Side-chain swaps in a nanobody against an Ixodes protein

The target is coiled-coil-helix-coiled-coil-helix domain-containing protein 7 from Ixodes, or possibly one domain of it.

Target sequence: MSPTDAGKSRTRAEKATSQELNNPCLKEQKLSLKCLDDNGYDKEKCTFFFVNYNVCQKFWLSIMKERKGLGIEPALPPPEEREGIKKDRLYKAQKS

Starting nanobody and first reference, numbered sequentially: QVQLQESGGGLVQAGGSLRLTCALSERVSGSYALGWFRQPPGKEREFVASLLLQFGPTHYTDSVKGRFTISRDNAENTLYLQMNSLKTEDTAVYYCAASLEFALIEPEEYAYWGQGTQVTVSS

The two are predicted to dock like this:
């Protein structure tokens, strides 16, 4: 496998990393696709997972919008920061 | 501090029904997802049903589809599991749980748990 800086192709590991970098809802997407595969592509049986994926997408779009407005790059937080951001933002609504 | 409290378990004959109740504290009443899990004798805790609170869709494990119904009473801050046509395989300790994160069917995704209530189905 050649390095990809100047090469034509990427390694399989680099392709997986690109998916993680670009899709913060990859797990949620995979769950919705698995539901479709398991249920003969009957979308109504998978509404739970579609809604969950959509909520994930809306959450991260709002984070990206906020970061762009503040001039923060990258707008989509890198994978290692995502769990902390998610916990912080989702937990705030539970103050007693 | 107890955030979720199950009740309604007991001994029932196969073919019978039970309704489990989970009292929700104010702290968990705004959770993203509420769910029921169960732990059969000698087995790991497994997913039964979940409800996305703000949106309403539900999901059930295959073995309980058509027999069990998860629901919530917003006025009483209470989650239910109506269990009909019970089978001996449904014998387990049942737990209610709440998640603040994007709901998955894995127990590890749920932050708050009740103490459990025993359901025993005799043949």
């Amino acid at each position: 496998m050649s390095p990809t800086d100047a090469g034509k192709s990427r390694t399989r590991a680099e392709k997986a990393t690109s998916q993680e970098l670009n899709n913060p809802c990859l797990k949620e997407q995979k769950l919705s696709l698995k539901c479709l595969d398991d249920n003969g592509y009957d979308k109504e049986k998978c509404t739970f997972f579609f809604v969950n994926y959509n909520v994930c997408q809306k959450f991260w779009l709002s984070i990206m919008k906020e970061r762009k407005g503040l001039g923060i790059e990258p707008a989509l937080p890198p994978p290692e920061e995502r769990e902390g951001i998610k916990k912080d933002r989702l937990y705030k609504a539970q103050k007693s | 501090q107890v955030q979720l409290q199950e009740s309604g378990g007991g001994l029932v004959q196969a073919g019978g029904s039970l309704r489990l109740t989970c009292a929700l504290s104010e702290r968990v009443s705004g959770s993203y997802a509420l769910g029921w899990f169960r732990q059969p004798p000698g087995k790991e805790r497994e997913f039964v049903a979940s409800l996305l609170l703000q949106f309403g869709p539900t999901h059930y494990t295959d073995s309980v589809k058509g027999r069990f119904t998860i629901s919530r009473d917003n006025a009483e801050n209470t989650l239910y599991l109506q269990m009909n046509s019970l089978k001996t395989e449904d014998t387990a300790v049942y737990y209610c749980a709440a998640s603040l994160e994007f709901a998955l069917i894995e127990p590890e995704e749920y932050a708050y748990w009740g103490q459990g209530t025993q359901v025993t189905v005799s043949s």

All structures and binding effects here come from computer predictions of the complex, not from measurements.

Problem 1. The nanobody gets serine in place of Val28, which grazes target Gln94, and phenylalanine in place of Leu52, which rests against target Phe48, Val51 and Asn52. How does it fare?

Solution. The calculation disfavors the pair. No reliable binding pose emerges, so new contacts are unknown and neither swap can be singled out.

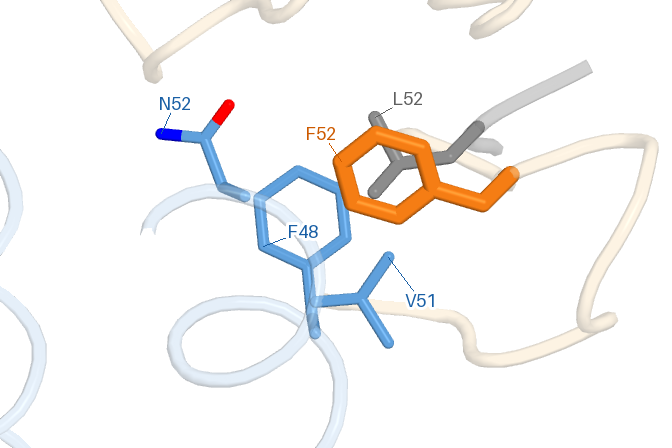
Phenylalanine in place of Leu52 near target Phe48, Val51 and Asn52, with the old side chain gray, the new one orange and the target's residues blue. Here and below, any dashes link polar atoms that lie close in one sampled model; a bond that most other predictions lack is treated as absent in the text.

Problem 2. What follows from arginine in place of Tyr32, which lies against target Val55, and threonine in place of Leu52?

Solution. Predicted affinity is far lower, and the pose is uncertain. Both swaps bring polar groups to a largely hydrophobic surface, which may suit it poorly.

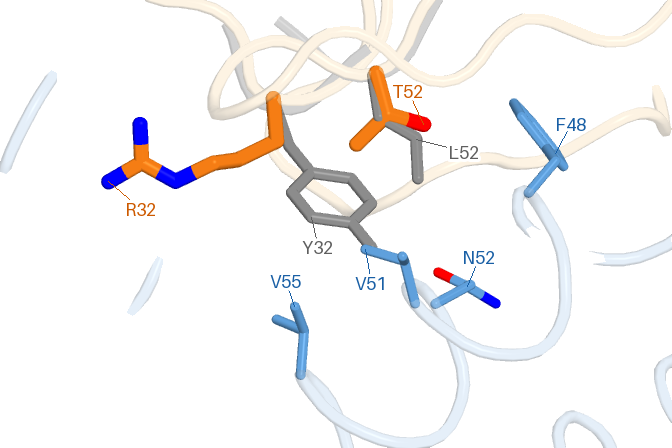
Arginine in place of Tyr32 and threonine in place of Leu52, overlaid on the reference pose near target Phe48, Val51, Asn52 and Val55.

Problem 3. This trial puts tryptophan in place of Tyr32, beside target Val55, and alanine in place of Leu104, which contacts target Lys27. What happens?

Solution. The swaps are predicted to destabilize the complex. Without a dependable pose, crowding by tryptophan and lost leucine packing both remain possibilities.

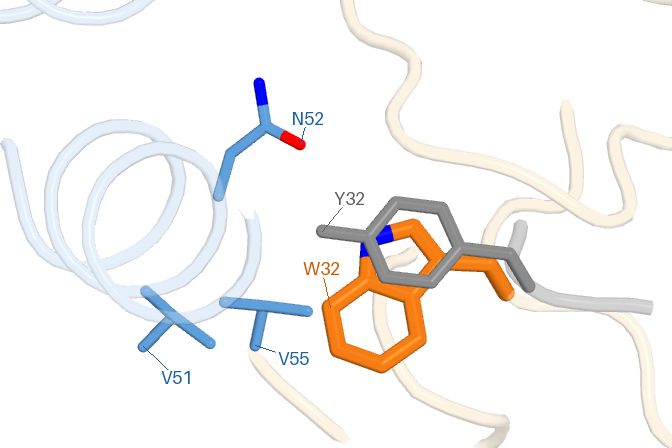
Tryptophan in place of Tyr32 near target Val51, Asn52 and Val55.

Problem 4. Val28 brushes target Gln94, and Glu109 forms a salt bridge with target Lys27. What about tyrosine in place of Val28 and tryptophan in place of Glu109?

Solution. The calculation strongly disfavors them and settles on no trustworthy pose. Tryptophan cannot form a salt bridge, though either large ring could be responsible.

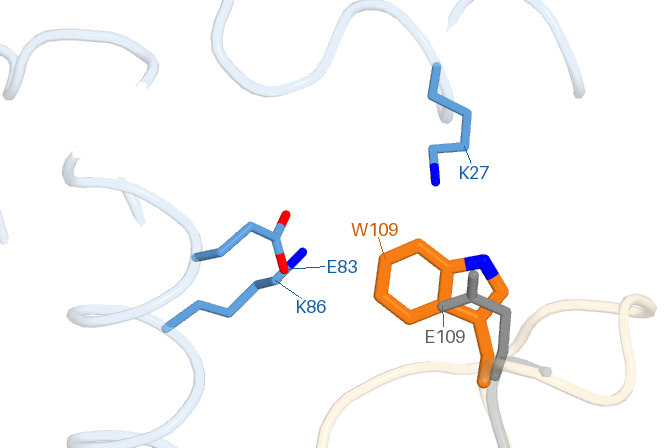
Tryptophan in place of Glu109, overlaid on the reference pose near target Lys27, Glu83 and Lys86.

Problem 5. Take leucine in place of Ile105, which meets target Phe49, and tyrosine in place of Ala111, which has no consistent contact. Which way does the prediction move?

Solution. Predicted affinity is higher, and this design becomes the reference. Leu105 still meets target Phe49, while Tyr111 hydrogen-bonds to target Glu83 and lies against target Lys87 and Leu90. The pose shifts, bringing nanobody Val2 to target Gln94 and taking nanobody Tyr32 off target Val55. The ring's extra reach plausibly helps, although the swaps are not tested separately.

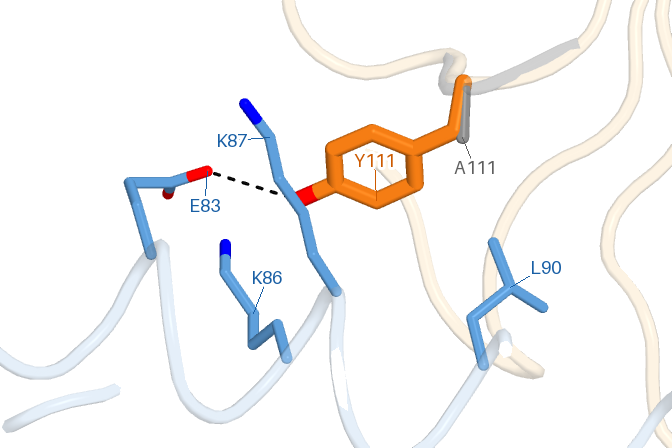
Tyrosine in place of Ala111, with the designs superimposed, near target Glu83, Lys86, Lys87 and Leu90.

Problem 6. Pro57 sits against target Thr47, Phe48 and Val51, and Phe102 against target Glu28, Asn52, Val55, Cys56, Phe59 and Lys86. What do tyrosine in place of Pro57 and isoleucine in place of Phe102 do?

Solution. They are predicted to destabilize the complex greatly. Tyr57 keeps proline's partners, but Ile102 misses target Glu28 and Asn52. Isoleucine may underfill this site, and losing proline may loosen CDR2.

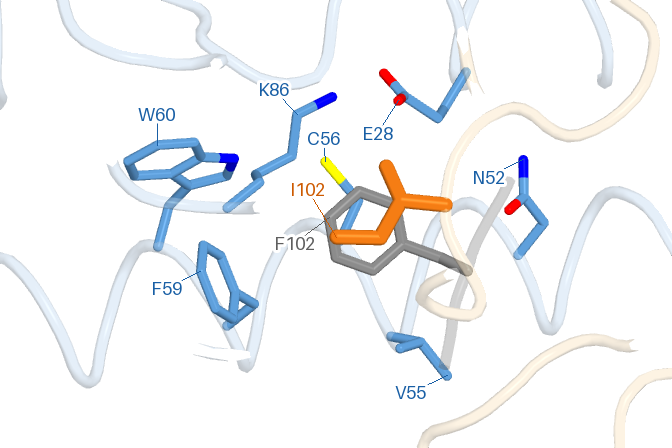
Isoleucine in place of Phe102 among target Glu28, Asn52, Val55, Cys56, Phe59 and Lys86.

Problem 7. Leu51 and Thr58 skim target Phe48, and Leu105 contacts target Phe49. How do phenylalanine in place of Leu51, glycine in place of Thr58 and isoleucine in place of Leu105 compare?

Solution. Predicted affinity is much lower. Phe51 remains marginal, Gly58 and Ile105 have no lasting contact, and nanobody Ser50 and Pro57 leave target Phe48. Weaker packing around the target's neighboring phenylalanines is a likely cause.

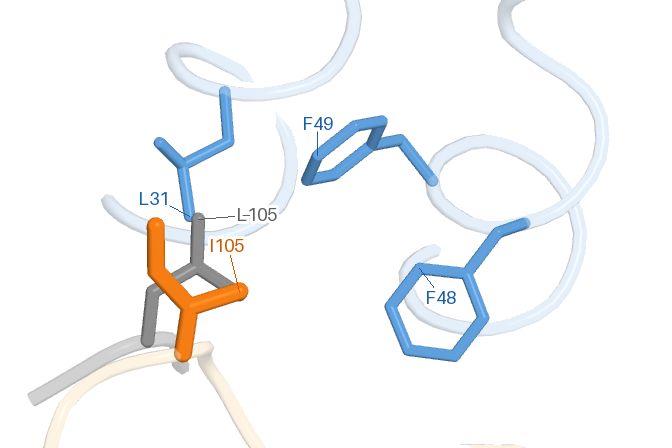
Isoleucine in place of Leu105 near target Leu31, Phe48 and Phe49.

Problem 8. This trial has serine in place of Leu51, which skims target Phe48, arginine in place of Leu53, which has no regular partner, and isoleucine in place of Leu100, which contacts target Phe59, Lys86 and Leu90. What is the outcome?

Solution. The calculation favors the set, which joins the reference. Ser51 stays clear of the target, Arg53 grazes target Val51 and Val55, and Ile100 keeps leucine's partners. These contacts do not explain the gain.

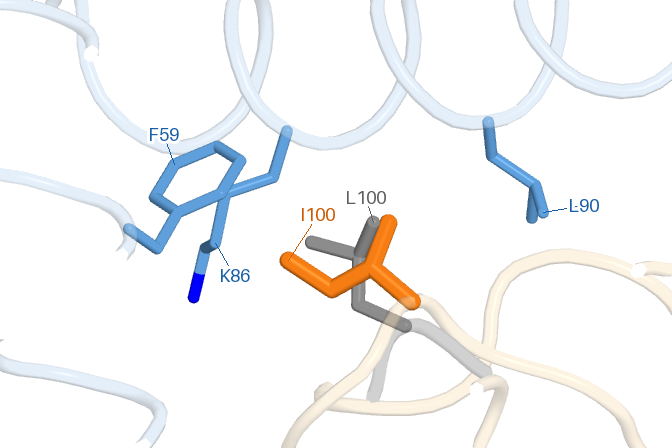
Isoleucine in place of Leu100 beside target Phe59, Lys86 and Leu90.

Problem 9. Ala103 hydrogen-bonds through its backbone to target Asn52, and Tyr112 leans on target Leu90. What comes of phenylalanine in place of Ala103 and asparagine in place of Tyr112?

Solution. The pair is heavily disfavored by the calculation. Phe103 keeps the hydrogen bond and reaches target Phe48, but Asn112 hardly meets target Leu90, and nanobody Leu104 loses target Leu31. The added bulk may displace CDR3, or asparagine may be too polar beside leucine.

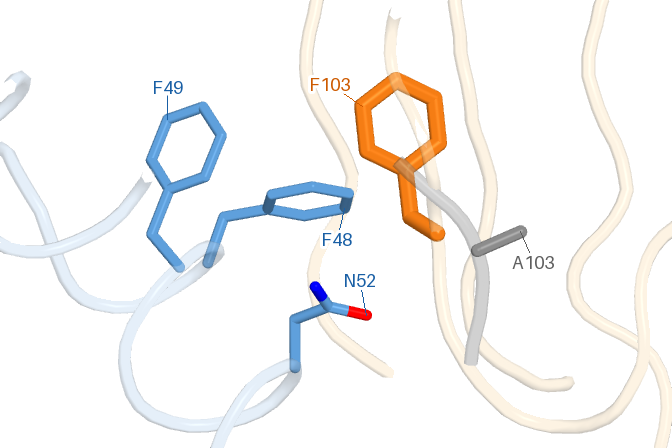
Phenylalanine in place of Ala103 near target Phe48, Phe49 and Asn52.

Problem 10. Ser50 contacts target Phe48. Tyr111 hydrogen-bonds to target Glu83 and contacts target Lys86, Lys87 and Leu90. What does phenylalanine in place of each do?

Solution. Predicted affinity is about unchanged, and the reference stays. Phe50 still meets target Phe48, while Phe111 retains only target Lys87. Either the hydroxyl's bond matters little or Phe50 offsets the loss.

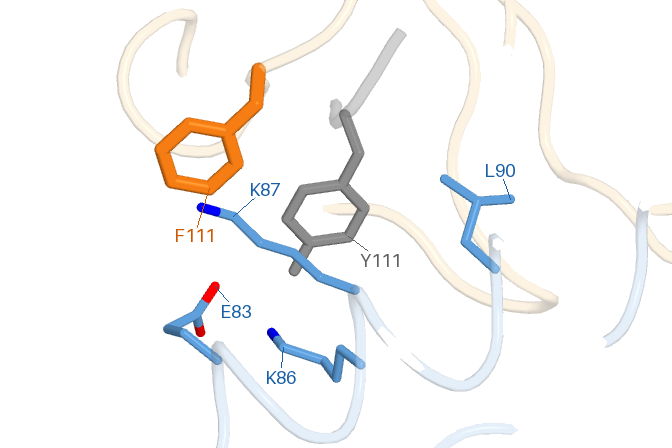
Phenylalanine in place of Tyr111 near target Glu83, Lys86, Lys87 and Leu90.

Problem 11. Arg27 now only brushes target Gln94, and Tyr112 rests on target Leu90. How do tyrosine in place of Arg27 and valine in place of Tyr112 fare?

Solution. They are predicted to stabilize the complex, and both are carried into the reference. Tyr27 has no persistent contact, and Val112 lightly touches target Leu90 and Tyr91. The contacts leave this gain unexplained, but a ring at nanobody position 112 appears dispensable.

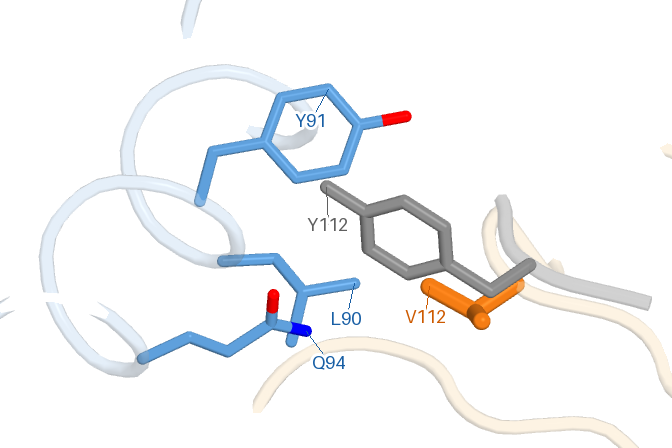
Valine in place of Tyr112 near target Leu90, Tyr91 and Gln94.

Problem 12. Consider methionine in place of Glu101, which grazes target Val55 and Phe59, and tryptophan in place of Leu105, which contacts target Phe49. What is predicted?

Solution. Predicted affinity is far lower. Met101 settles against target Val55 and Trp105 adds target Leu31, but nanobody Leu104 loses target Glu28. The larger ring may disturb its neighbor, or the glutamate may have supported the loop.

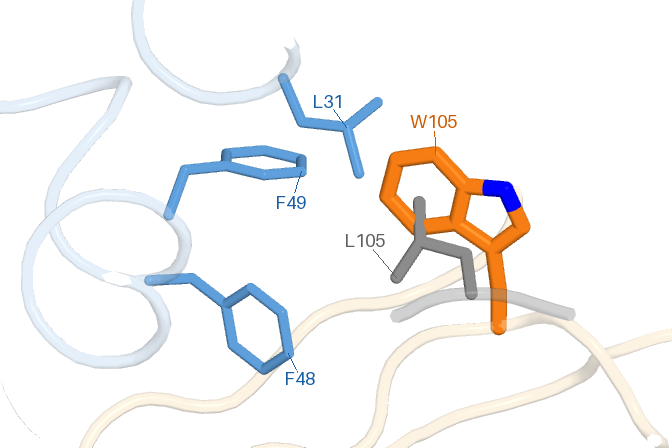
Tryptophan in place of Leu105 near target Leu31, Phe48 and Phe49.

Problem 13. His59 lies against target Phe48 and Phe49, while Ser99 and Glu108 skim target Leu90 and Glu83, respectively. What about tyrosine in place of His59, phenylalanine in place of Ser99 and asparagine in place of Glu108?

Solution. The calculation strongly disfavors them. Tyr59 keeps histidine's partners, Phe99 reaches target Lys86, and Asn108 loses contact. Nanobody Pro57, Leu104 and Tyr111 each give up some packing, suggesting that the bigger side chains unsettle the fit.

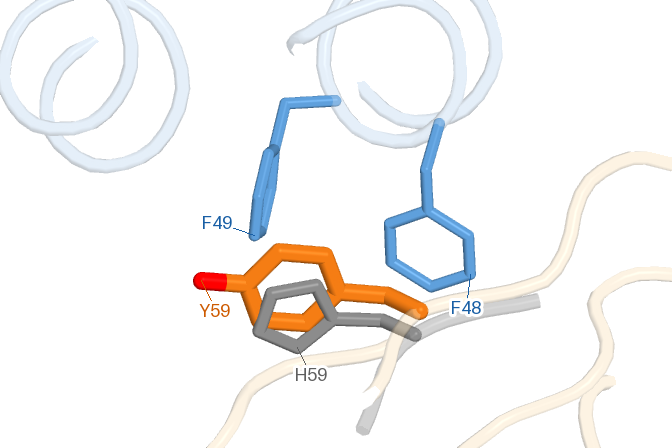
Tyrosine in place of His59 beside target Phe48 and Phe49.

Problem 14. Arg53 grazes target Val51 and Val55, and Ile100 contacts target Phe59, Lys86 and Leu90. What does leucine in place of each do?

Solution. Predicted affinity is lower, even though Leu53 rests on target Val55 and Leu100 adds target Arg89. Since Ser51 is retained, Arg53, Ile100 or both probably contributed in trial 8, for reasons the contacts do not reveal.

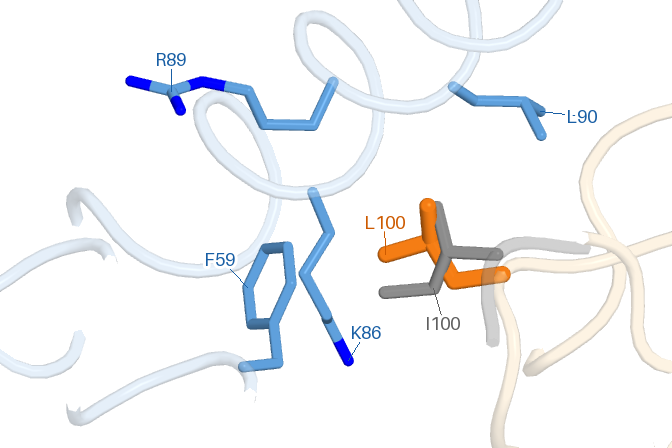
Leucine in place of Ile100 near target Phe59, Lys86, Arg89 and Leu90.

Problem 15. Pro57 contacts target Thr47, Phe48 and Val51, and Leu104 contacts target Lys27, Glu28 and Leu31. What results from histidine in place of Pro57 and phenylalanine in place of Leu104?

Solution. A large destabilization of the complex is predicted. His57 keeps the same partners, whereas Phe104 holds only target Lys27. A flat ring may fit here less well than branched leucine, and proline's rigidity may again be missed.

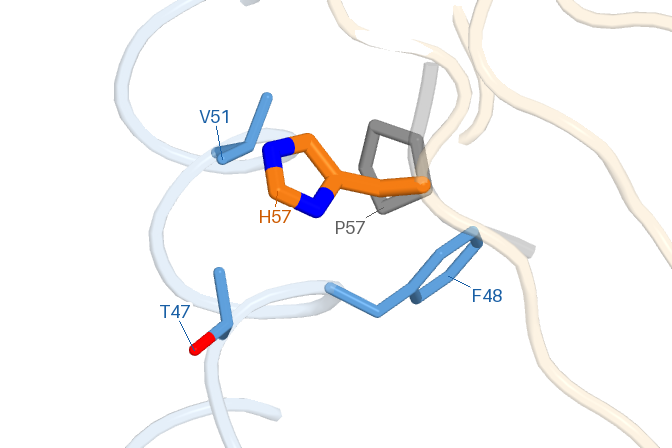
Histidine in place of Pro57 beside target Thr47, Phe48 and Val51.

Problem 16. Leu52 meets target Phe48, Val51 and Asn52, and Arg53 skims target Val51 and Val55. How do valine in place of Leu52 and leucine in place of Arg53 compare?

Solution. The pair is disfavored by the calculation. Leu53 lies against both target valines, but Val52 reaches only target Phe48. Valine may be too short, though trial 14 also casts suspicion on removing Arg53.

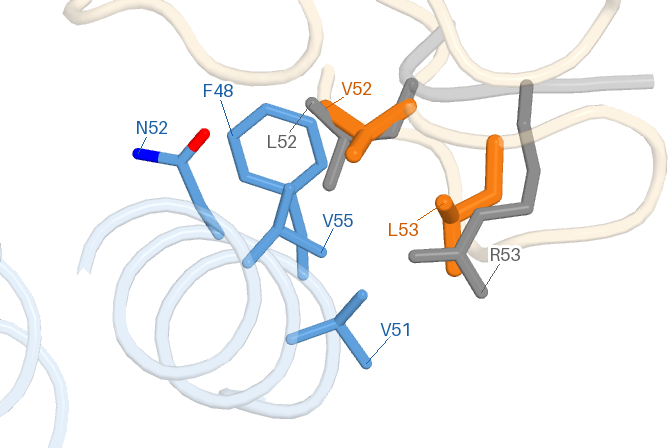
Valine in place of Leu52 and leucine in place of Arg53 near target Phe48, Val51, Asn52 and Val55.

Problem 17. Ala103's backbone bonds to target Asn52, and Leu104 contacts target Lys27, Glu28 and Leu31. What do serine in place of Ala103 and tyrosine in place of Leu104 do?

Solution. Predicted affinity is much lower. Ser103 preserves the backbone bond, and Tyr104 gains a hydrogen bond to target Glu28 but loses target Leu31. That hydrophobic contact may matter more, though serine could share the blame.

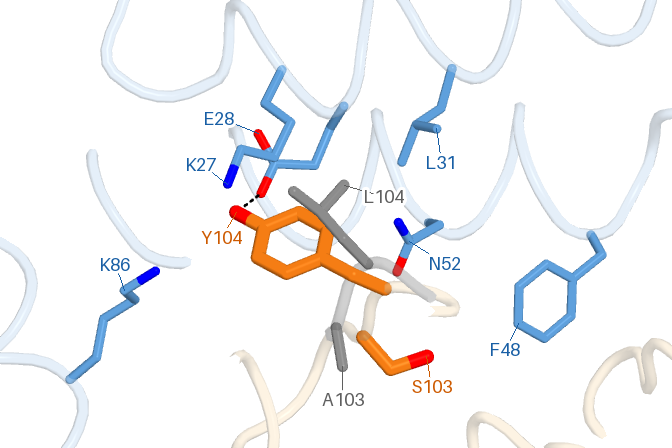
Serine in place of Ala103 and tyrosine in place of Leu104 near target Lys27, Glu28, Leu31, Phe48 and Asn52.

The best design overall comes from trial 11 and carries Tyr27, Ser51, Arg53, Ile100, Leu105, Tyr111 and Val112. The calculation favors it greatly over the start and models its interface confidently.

Final sequence: QVQLQESGGGLVQAGGSLRLTCALSEYVSGSYALGWFRQPPGKEREFVASSLRQFGPTHYTDSVKGRFTISRDNAENTLYLQMNSLKTEDTAVYYCAASIEFALLEPEEYYVWGQGTQVTVSS

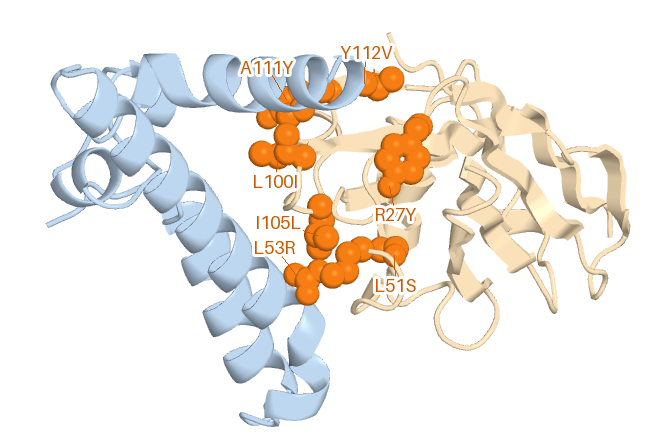
The whole final complex, with the target pale blue, the nanobody pale orange and side chains that differ from the start as orange spheres.

The predictions favor a nanobody that covers this target's helices with closely fitting, mostly hydrophobic side chains. In CDR2, that means Leu52, rigid Pro57 and His59 around target Phe48 and its neighbors, with Arg53 at the edge. In CDR3, it means branched Ile100 against target Phe59, Lys86 and Leu90, aromatic Phe102 over target Val55, Cys56 and Phe59, and small Ala103 with its backbone bonded to target Asn52. Leucines at nanobody positions 104 and 105 cover target Leu31 and Phe49, Glu109 pairs with target Lys86, and a ring at nanobody position 111 reaches target Lys87, perhaps without needing a hydroxyl.

The predictions disfavor designs that shrink nanobody Leu52 or Phe102, replace Pro57, or put rings at nanobody positions 103 to 105. Each preference is an inference from swaps made together, and extra contacts alone do not ensure higher predicted affinity.